Our target was a TRAM domain-containing protein from the PVC group, possibly a single domain of it: MSAKLPRYKAGDVVSVTRAEDPKPKSGKARVWFVADDGFGGVVTGGTPPDIEIGASIQLEVAAVMQHGGYNFRVPKGKAQARK

We started from this 76-residue minibinder: SVEVLVEEVPVDLYTEEDLERKIERLRRKYGLSEDDASTARVAFRFARRHGMANQQIPLKDGRILVIRFRRVRRSQ

Predicted structure:
Amino acid sequence: MSAKLPRYKAGDVVSVTRAEDPKPKSGKARVWFVADDGFGGVVTGGTPPDIEIGASIQLEVAAVMQHGGYNFRVPKGKAQARK
Amino acid sequence: SVEVLVEEVPVDLYTEEDLERKIERLRRKYGLSEDDASTARVAFRFARRHGMANQQIPLKDGRILVIRFRRVRRSQ
């Protein structure tokens, strides 16, 4: 399956995997999550779940960006990782 | 909109040298930062382990470079 376009829409709850910190230089590292279509992104509007690299968690797609990729959020009413 | 450029990286066909050569070419062509290169290496390893990862890089001229890292064959 060629994943040229994002598979998910805003509101979808999807399994994502935490990638390694791509930019260990300054401040808070990017907490990067990748879905099974290869597209990923960061959590917006809240604290990203504190899970291990390579571990997976359910996040809600908050937005799909026009050039691909996602913004995620913790699903409402669900306890994931600590804030 | 935004113009998107796509680069394909078949991670299971690339050696580490192939990846570094590709990164160097892209850095020269598009002016990618060291952070972009670091991210590419992470995406490459992620794709080798998990199958696929995409990196989106906003370019200075307003275009978006999307690098698609994915396994392509030898799934047996």

Every structure and binding effect described here was computed, and none was measured in a laboratory.

The site had two neighbouring parts. On one side, the binder's second helix lay against the target's V34 and the stretch from T17 to K23, where a strand runs into a loop carrying the acidic E20 and the ring of P22. On the other, the binder's second strand ran alongside target D37, G38 and F39, with a backbone hydrogen bond joining binder N54 to target G38. The binder's third strand reached target K4 and H67.

The first design carried R48→K, and predicted affinity increased. Neither the arginine nor the lysine at this position in the second helix kept a steady contact with the target. Both are positively charged, and the contacts did not explain the gain. K48 was carried forward.

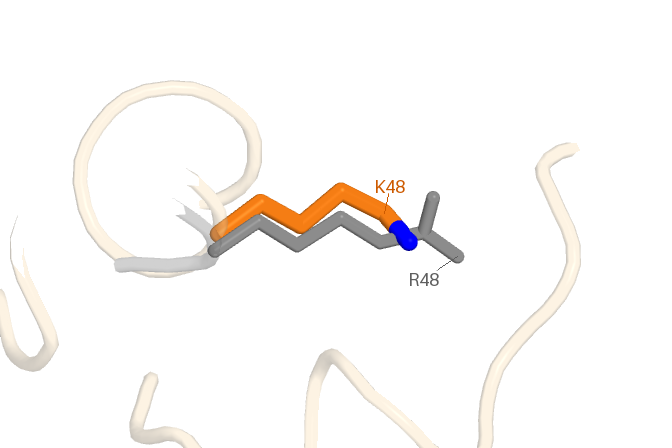
The binder's R48→K, with the old side chain in gray and the new one in orange; target residues are blue in close-ups, but none is near enough to appear here. These views use one predicted model apiece and draw its polar contacts as dashes; only those that persist from model to model count as bonds in the text.

On top of that came E17→K, T39→I and H50→K, which together outperformed the best design so far in silico. Binder position 17, in the first helix, had no steady partner before or after. Binder T39 had rested against target P22 and W32, and the isoleucine kept W32, a reasonable match of a nonpolar side chain to an aromatic ring. At position 50, the histidine's contact with target T17 gave way to a hydrogen bond from the lysine to the backbone of target G54.

Nearby, binder D35 gained salt bridges to target K25 and R30, and binder S38 moved its hydrogen bond from the backbone of target P22 to that of K23. No single mutation could be credited, and all three were kept.

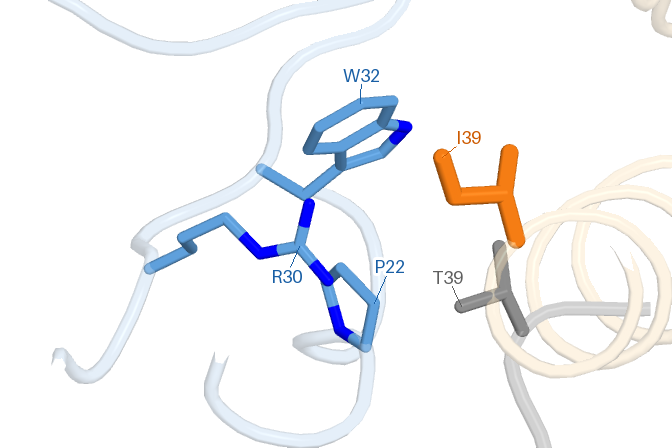
The binder's T39→I beside target P22, R30 and W32.

Next, S38→A was predicted to be strongly deleterious. The serine had hydrogen-bonded to the backbone of target K23, whereas alanine, which has no hydroxyl, only grazed P22 and K23. Binder D35 also lost its salt bridge to target K25. Some new packing appeared elsewhere, but apparently it could not replace these polar links to the loop.

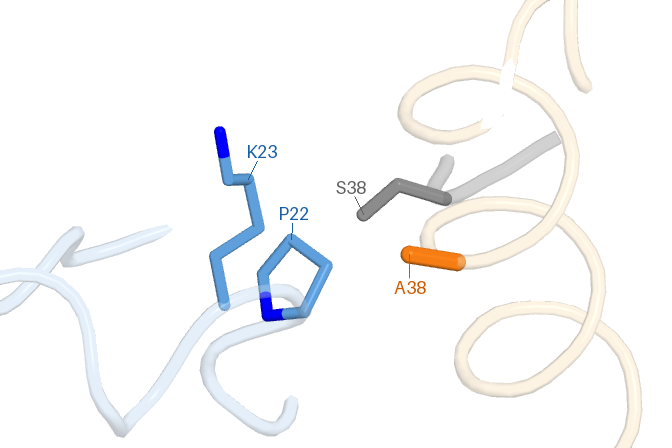
The binder's S38→A beside target P22 and K23.

With A53→K, predicted affinity fell sharply. This alanine in the binder's second strand had only brushed target G38, yet the lysine variant could not be placed reliably on the target. A long, charged side chain may have lacked room so close to the backbone pairing.

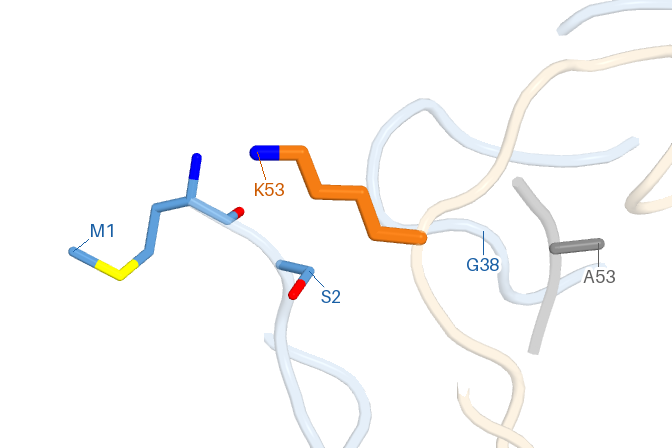
A53→K, laid onto the earlier design's pose, with target M1, S2 and G38.

Farther along that strand, Q56→M was predicted to improve binding. The glutamine had lain against target F39 and G68, and methionine kept both while also reaching P6. Exchanging a polar amide for a flexible, nonpolar side chain plausibly suited a patch lined by phenylalanine and proline rings. This became the best design so far.

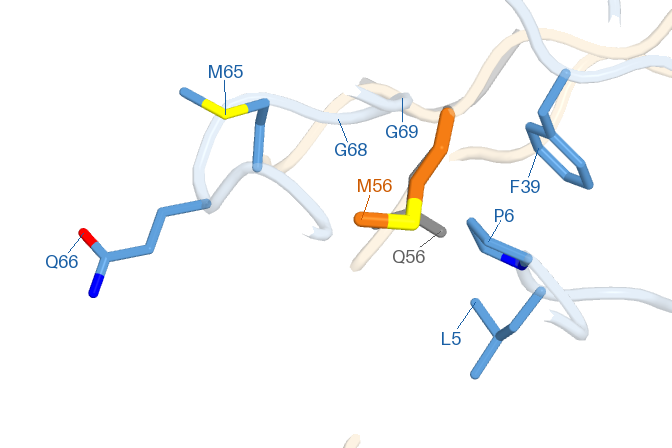
The binder's Q56→M among target residues including P6, F39 and G68.

The next design combined F46→I, M52→L and M56→Y, and it underperformed by a wide margin in silico. Binder F46 had covered target T17, A19 and V34, binder M52 had met target M1, D37 and G38, and binder M56 had occupied the patch we just saw. With all three reshaped, no dependable binding pose emerged. Branched side chains and a bulky ring may have fitted these surfaces poorly, although their effects could not be separated.

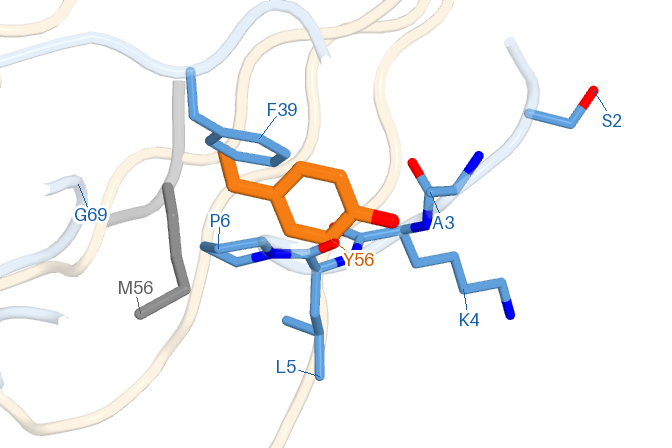
M56→Y, superimposed on the earlier design's pose, with target residues including L5, P6 and F39.

Together, V42→I, K50→Q and R70→Q were predicted to impair binding severely. Binder V42 had sat against target E20 and P22, binder K50 by now only skimmed target T17 and G54, and binder R70 had hydrogen-bonded to the backbone of target M1. The variant's placement was uncertain. Crowding by the extra carbon at position 42 was one possible cause, and the removal of two positive charges was another.

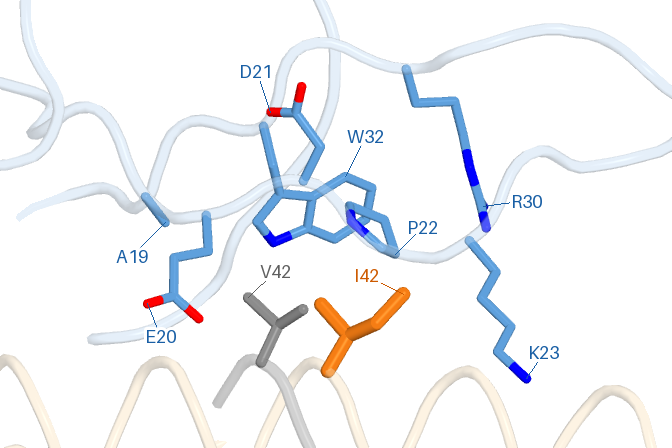
V42→I, laid onto the earlier design's pose, with target residues including E20, P22 and W32.

Then A53→K came up again, this time with M56 in place, and it caused a large decrease in predicted affinity. As before, the alanine's light touch on target G38 gave way to a complex that could not be modelled with confidence. The methionine along the strand had evidently not made lysine tolerable.

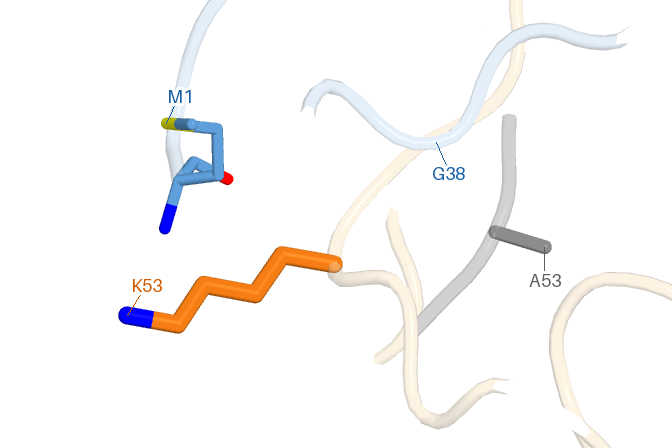
A53→K, superimposed on the earlier design's pose, with target M1 and G38.

In the third strand, R68→S was predicted to be highly deleterious. The arginine had made only glancing contact with target S2, but with serine the binder had no well-defined position on the target. So faint a contact did not explain so large an effect. The arginine may have mattered for overall charge or for the binder's own sheet.

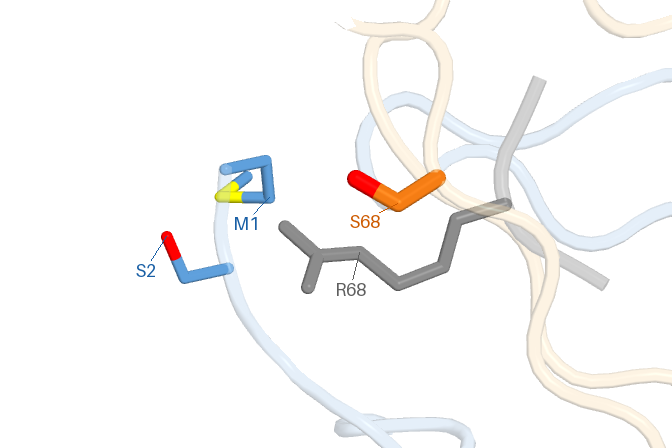
R68→S, laid onto the earlier design's pose, with target M1 and S2.

Back in the second helix, S38→P decreased predicted affinity. Proline lay against target K23 and P24, but it could not donate the serine's hydrogen bond to the K23 backbone, and binder D35 lost its salt bridge to target R30. Both alanine and proline had now given up that hydrogen bond and a neighbouring salt bridge, which suggested that the hydroxyl helped hold the target's loop in place.

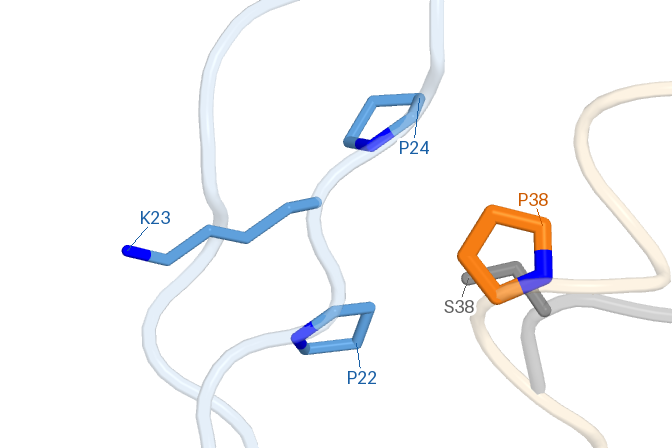
The binder's S38→P beside target P22, K23 and P24.

M56→L was predicted to be roughly neutral. Like methionine, leucine touched target P6 and F39. It also reached target M65, and a backbone-to-backbone hydrogen bond replaced the packing against target G68. The patch seemed to accept either nonpolar side chain, and with no clear advantage to leucine, M56 stayed.

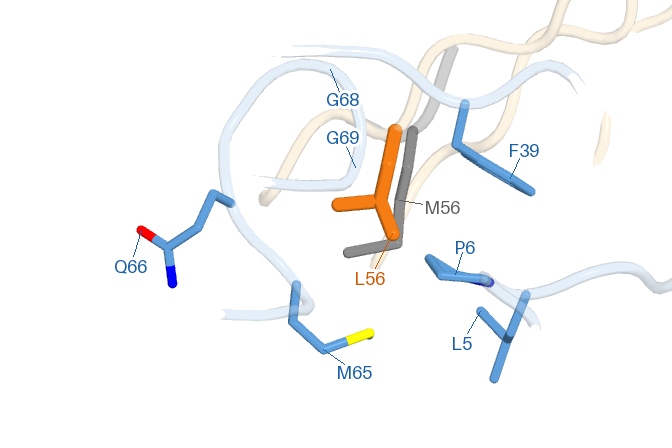
The binder's M56→L among target residues including P6, F39, M65 and G68.

A design with I39→L, F46→V and N54→A greatly underperformed in silico. In the best design so far, binder I39 contacted target P22 and W32, and binder F46 spanned target T17, A19 and V34. Binder N54 hydrogen-bonded to the backbones of target D37 and G38 while leaning on F39. The variant yielded no trustworthy pose. Losing the aromatic ring or the amide could each have been costly, but this design isolated none of its mutations.

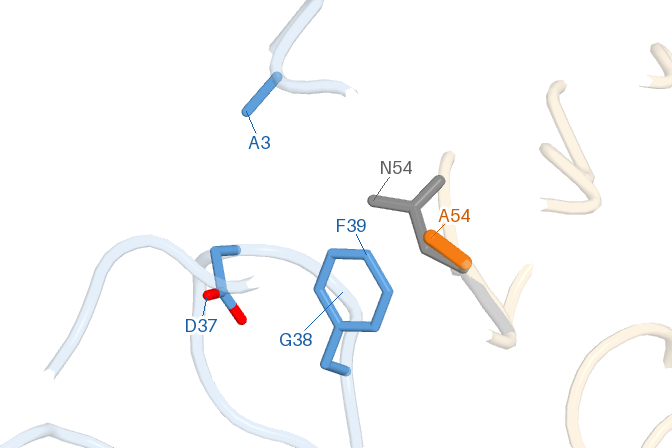
N54→A, laid onto the earlier design's pose, with target A3, D37, G38 and F39.

Under R45→E, R49→M and R68→N, predicted affinity dropped steeply. Binder R45 and R49, a helical turn apart, had both formed salt bridges with target E20, while binder R68 had just reached target S2. None of the replacements held a lasting contact. Removing both positive partners of E20 and putting a negative charge nearby was a likely cause, although position 68 had already proved sensitive on its own.

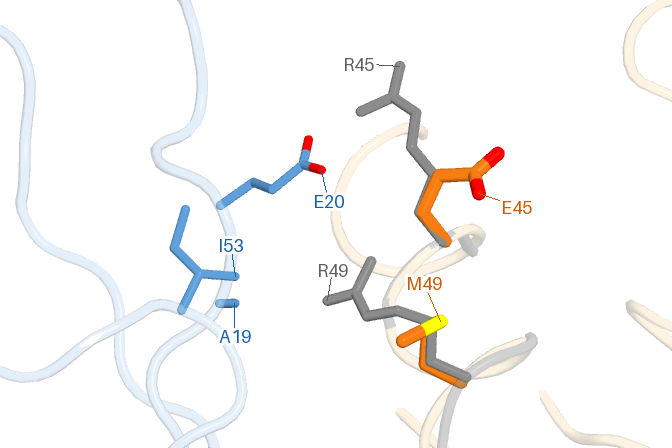
The binder's R45→E and R49→M beside target A19, E20 and I53.

A53→V was predicted to impair binding greatly. Where alanine had sat lightly against target G38, valine left the binder without a credible pose. Valine is uncharged and only modestly larger, so this result, taken with lysine's, pointed to size more than to charge.

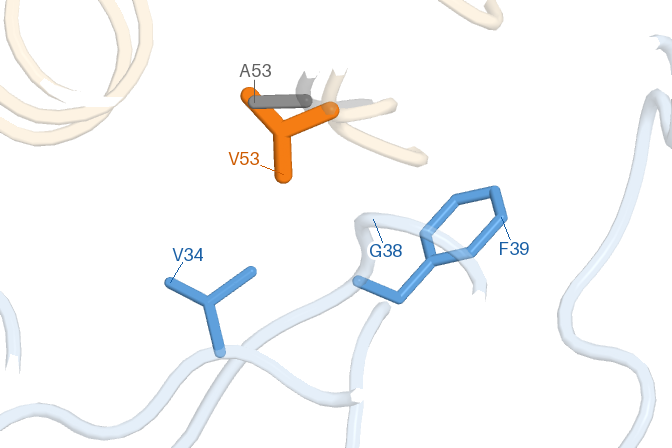
A53→V, superimposed on the earlier design's pose, with target V34, G38 and F39.

The mutation V42→A brought a large loss of predicted affinity. Valine had touched both E20 and P22 of the target, and alanine reached only P22. Binder S38 also lost its hydrogen bond to target K23, and binder D35 its packing against target K25. The valine's bulk probably helped seat the whole loop against the helix.

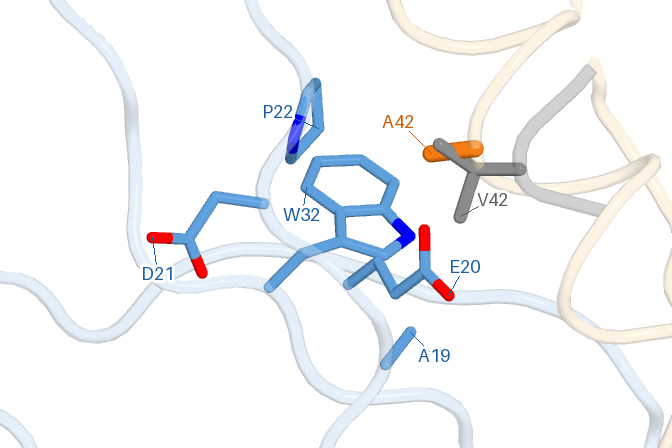
The binder's V42→A among target residues including E20, P22 and W32.

On its own, N54→G underperformed markedly in silico. The asparagine had used its side chain to hydrogen-bond to the backbone of target D37 and its main chain to pair with target G38, and it had also touched F39. With glycine, the binding arrangement became uncertain. Glycine can still make backbone bonds in principle, so the missing side chain or a more flexible strand was the likelier explanation.

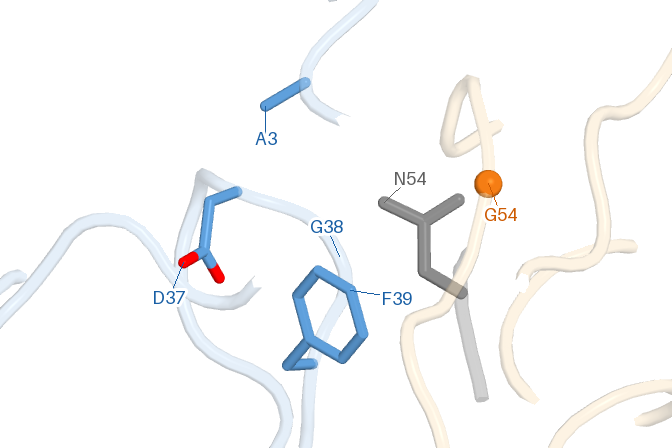
N54→G, laid onto the earlier design's pose, with target A3, D37, G38 and F39.

A53→E was predicted to be severely deleterious. The alanine's slight contact with target G38 again gave way to an unreliable pose. Positive, nonpolar and negative replacements had now fared alike, and all were larger than alanine. Limited room was the simplest inference, though the contacts alone did not establish it.

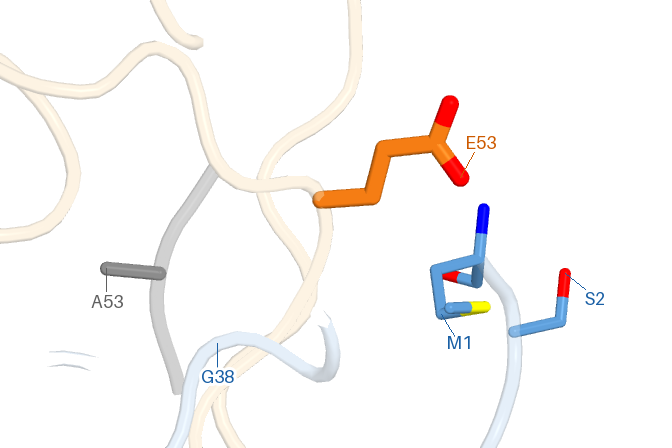
A53→E, superimposed on the earlier design's pose, with target M1, S2 and G38.

The best design overall was therefore the one carrying E17→K, T39→I, R48→K, H50→K and Q56→M. It far outperformed the starting design in silico, and its interface was predicted with confidence.

This was its sequence: SVEVLVEEVPVDLYTEKDLERKIERLRRKYGLSEDDASIARVAFRFAKRKGMANQMIPLKDGRILVIRFRRVRRSQ

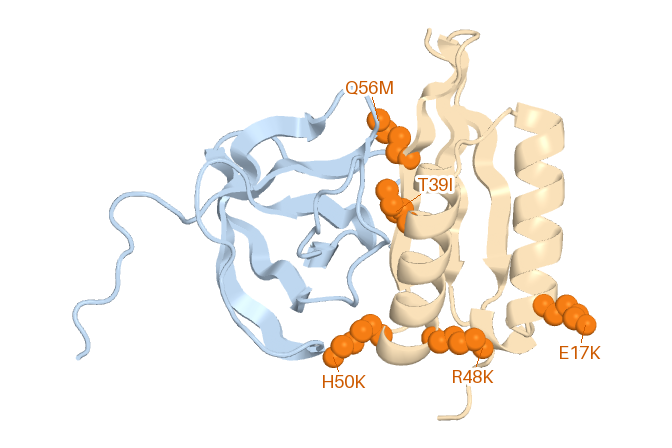
The whole final complex, with the target in pale blue, the binder in pale orange and the side chains that differ from the start as orange spheres.

So what did this target want from a binder? Along the second helix, the predictions favored a nonpolar face flanked by polar anchors. Binder I39 lay on target P22 and W32, binder V42 on target E20 and P22, and the aromatic binder F46 over target T17, A19 and V34. Around them, the acidic binder D35 met target K25 and R30, the hydroxyl of binder S38 held the backbone of target K23, and binder R45 and R49 paired with target E20. Among these, the evidence was most direct for S38 and V42, the only ones mutated alone.

Along the second strand, the predictions favored a small alanine at 53, an asparagine at 54 to bond with the target's backbone, and methionine or leucine at 56 against target P6 and F39. They also favored keeping binder R68, for reasons its contacts left open. The changes to avoid were enlarging position 53, shrinking position 42, and stripping the hydrogen-bonding side chains from 38 or 54. On the less direct evidence of combined mutations, the predictions also argued against giving up the ring at 46 or the positive charges facing target E20.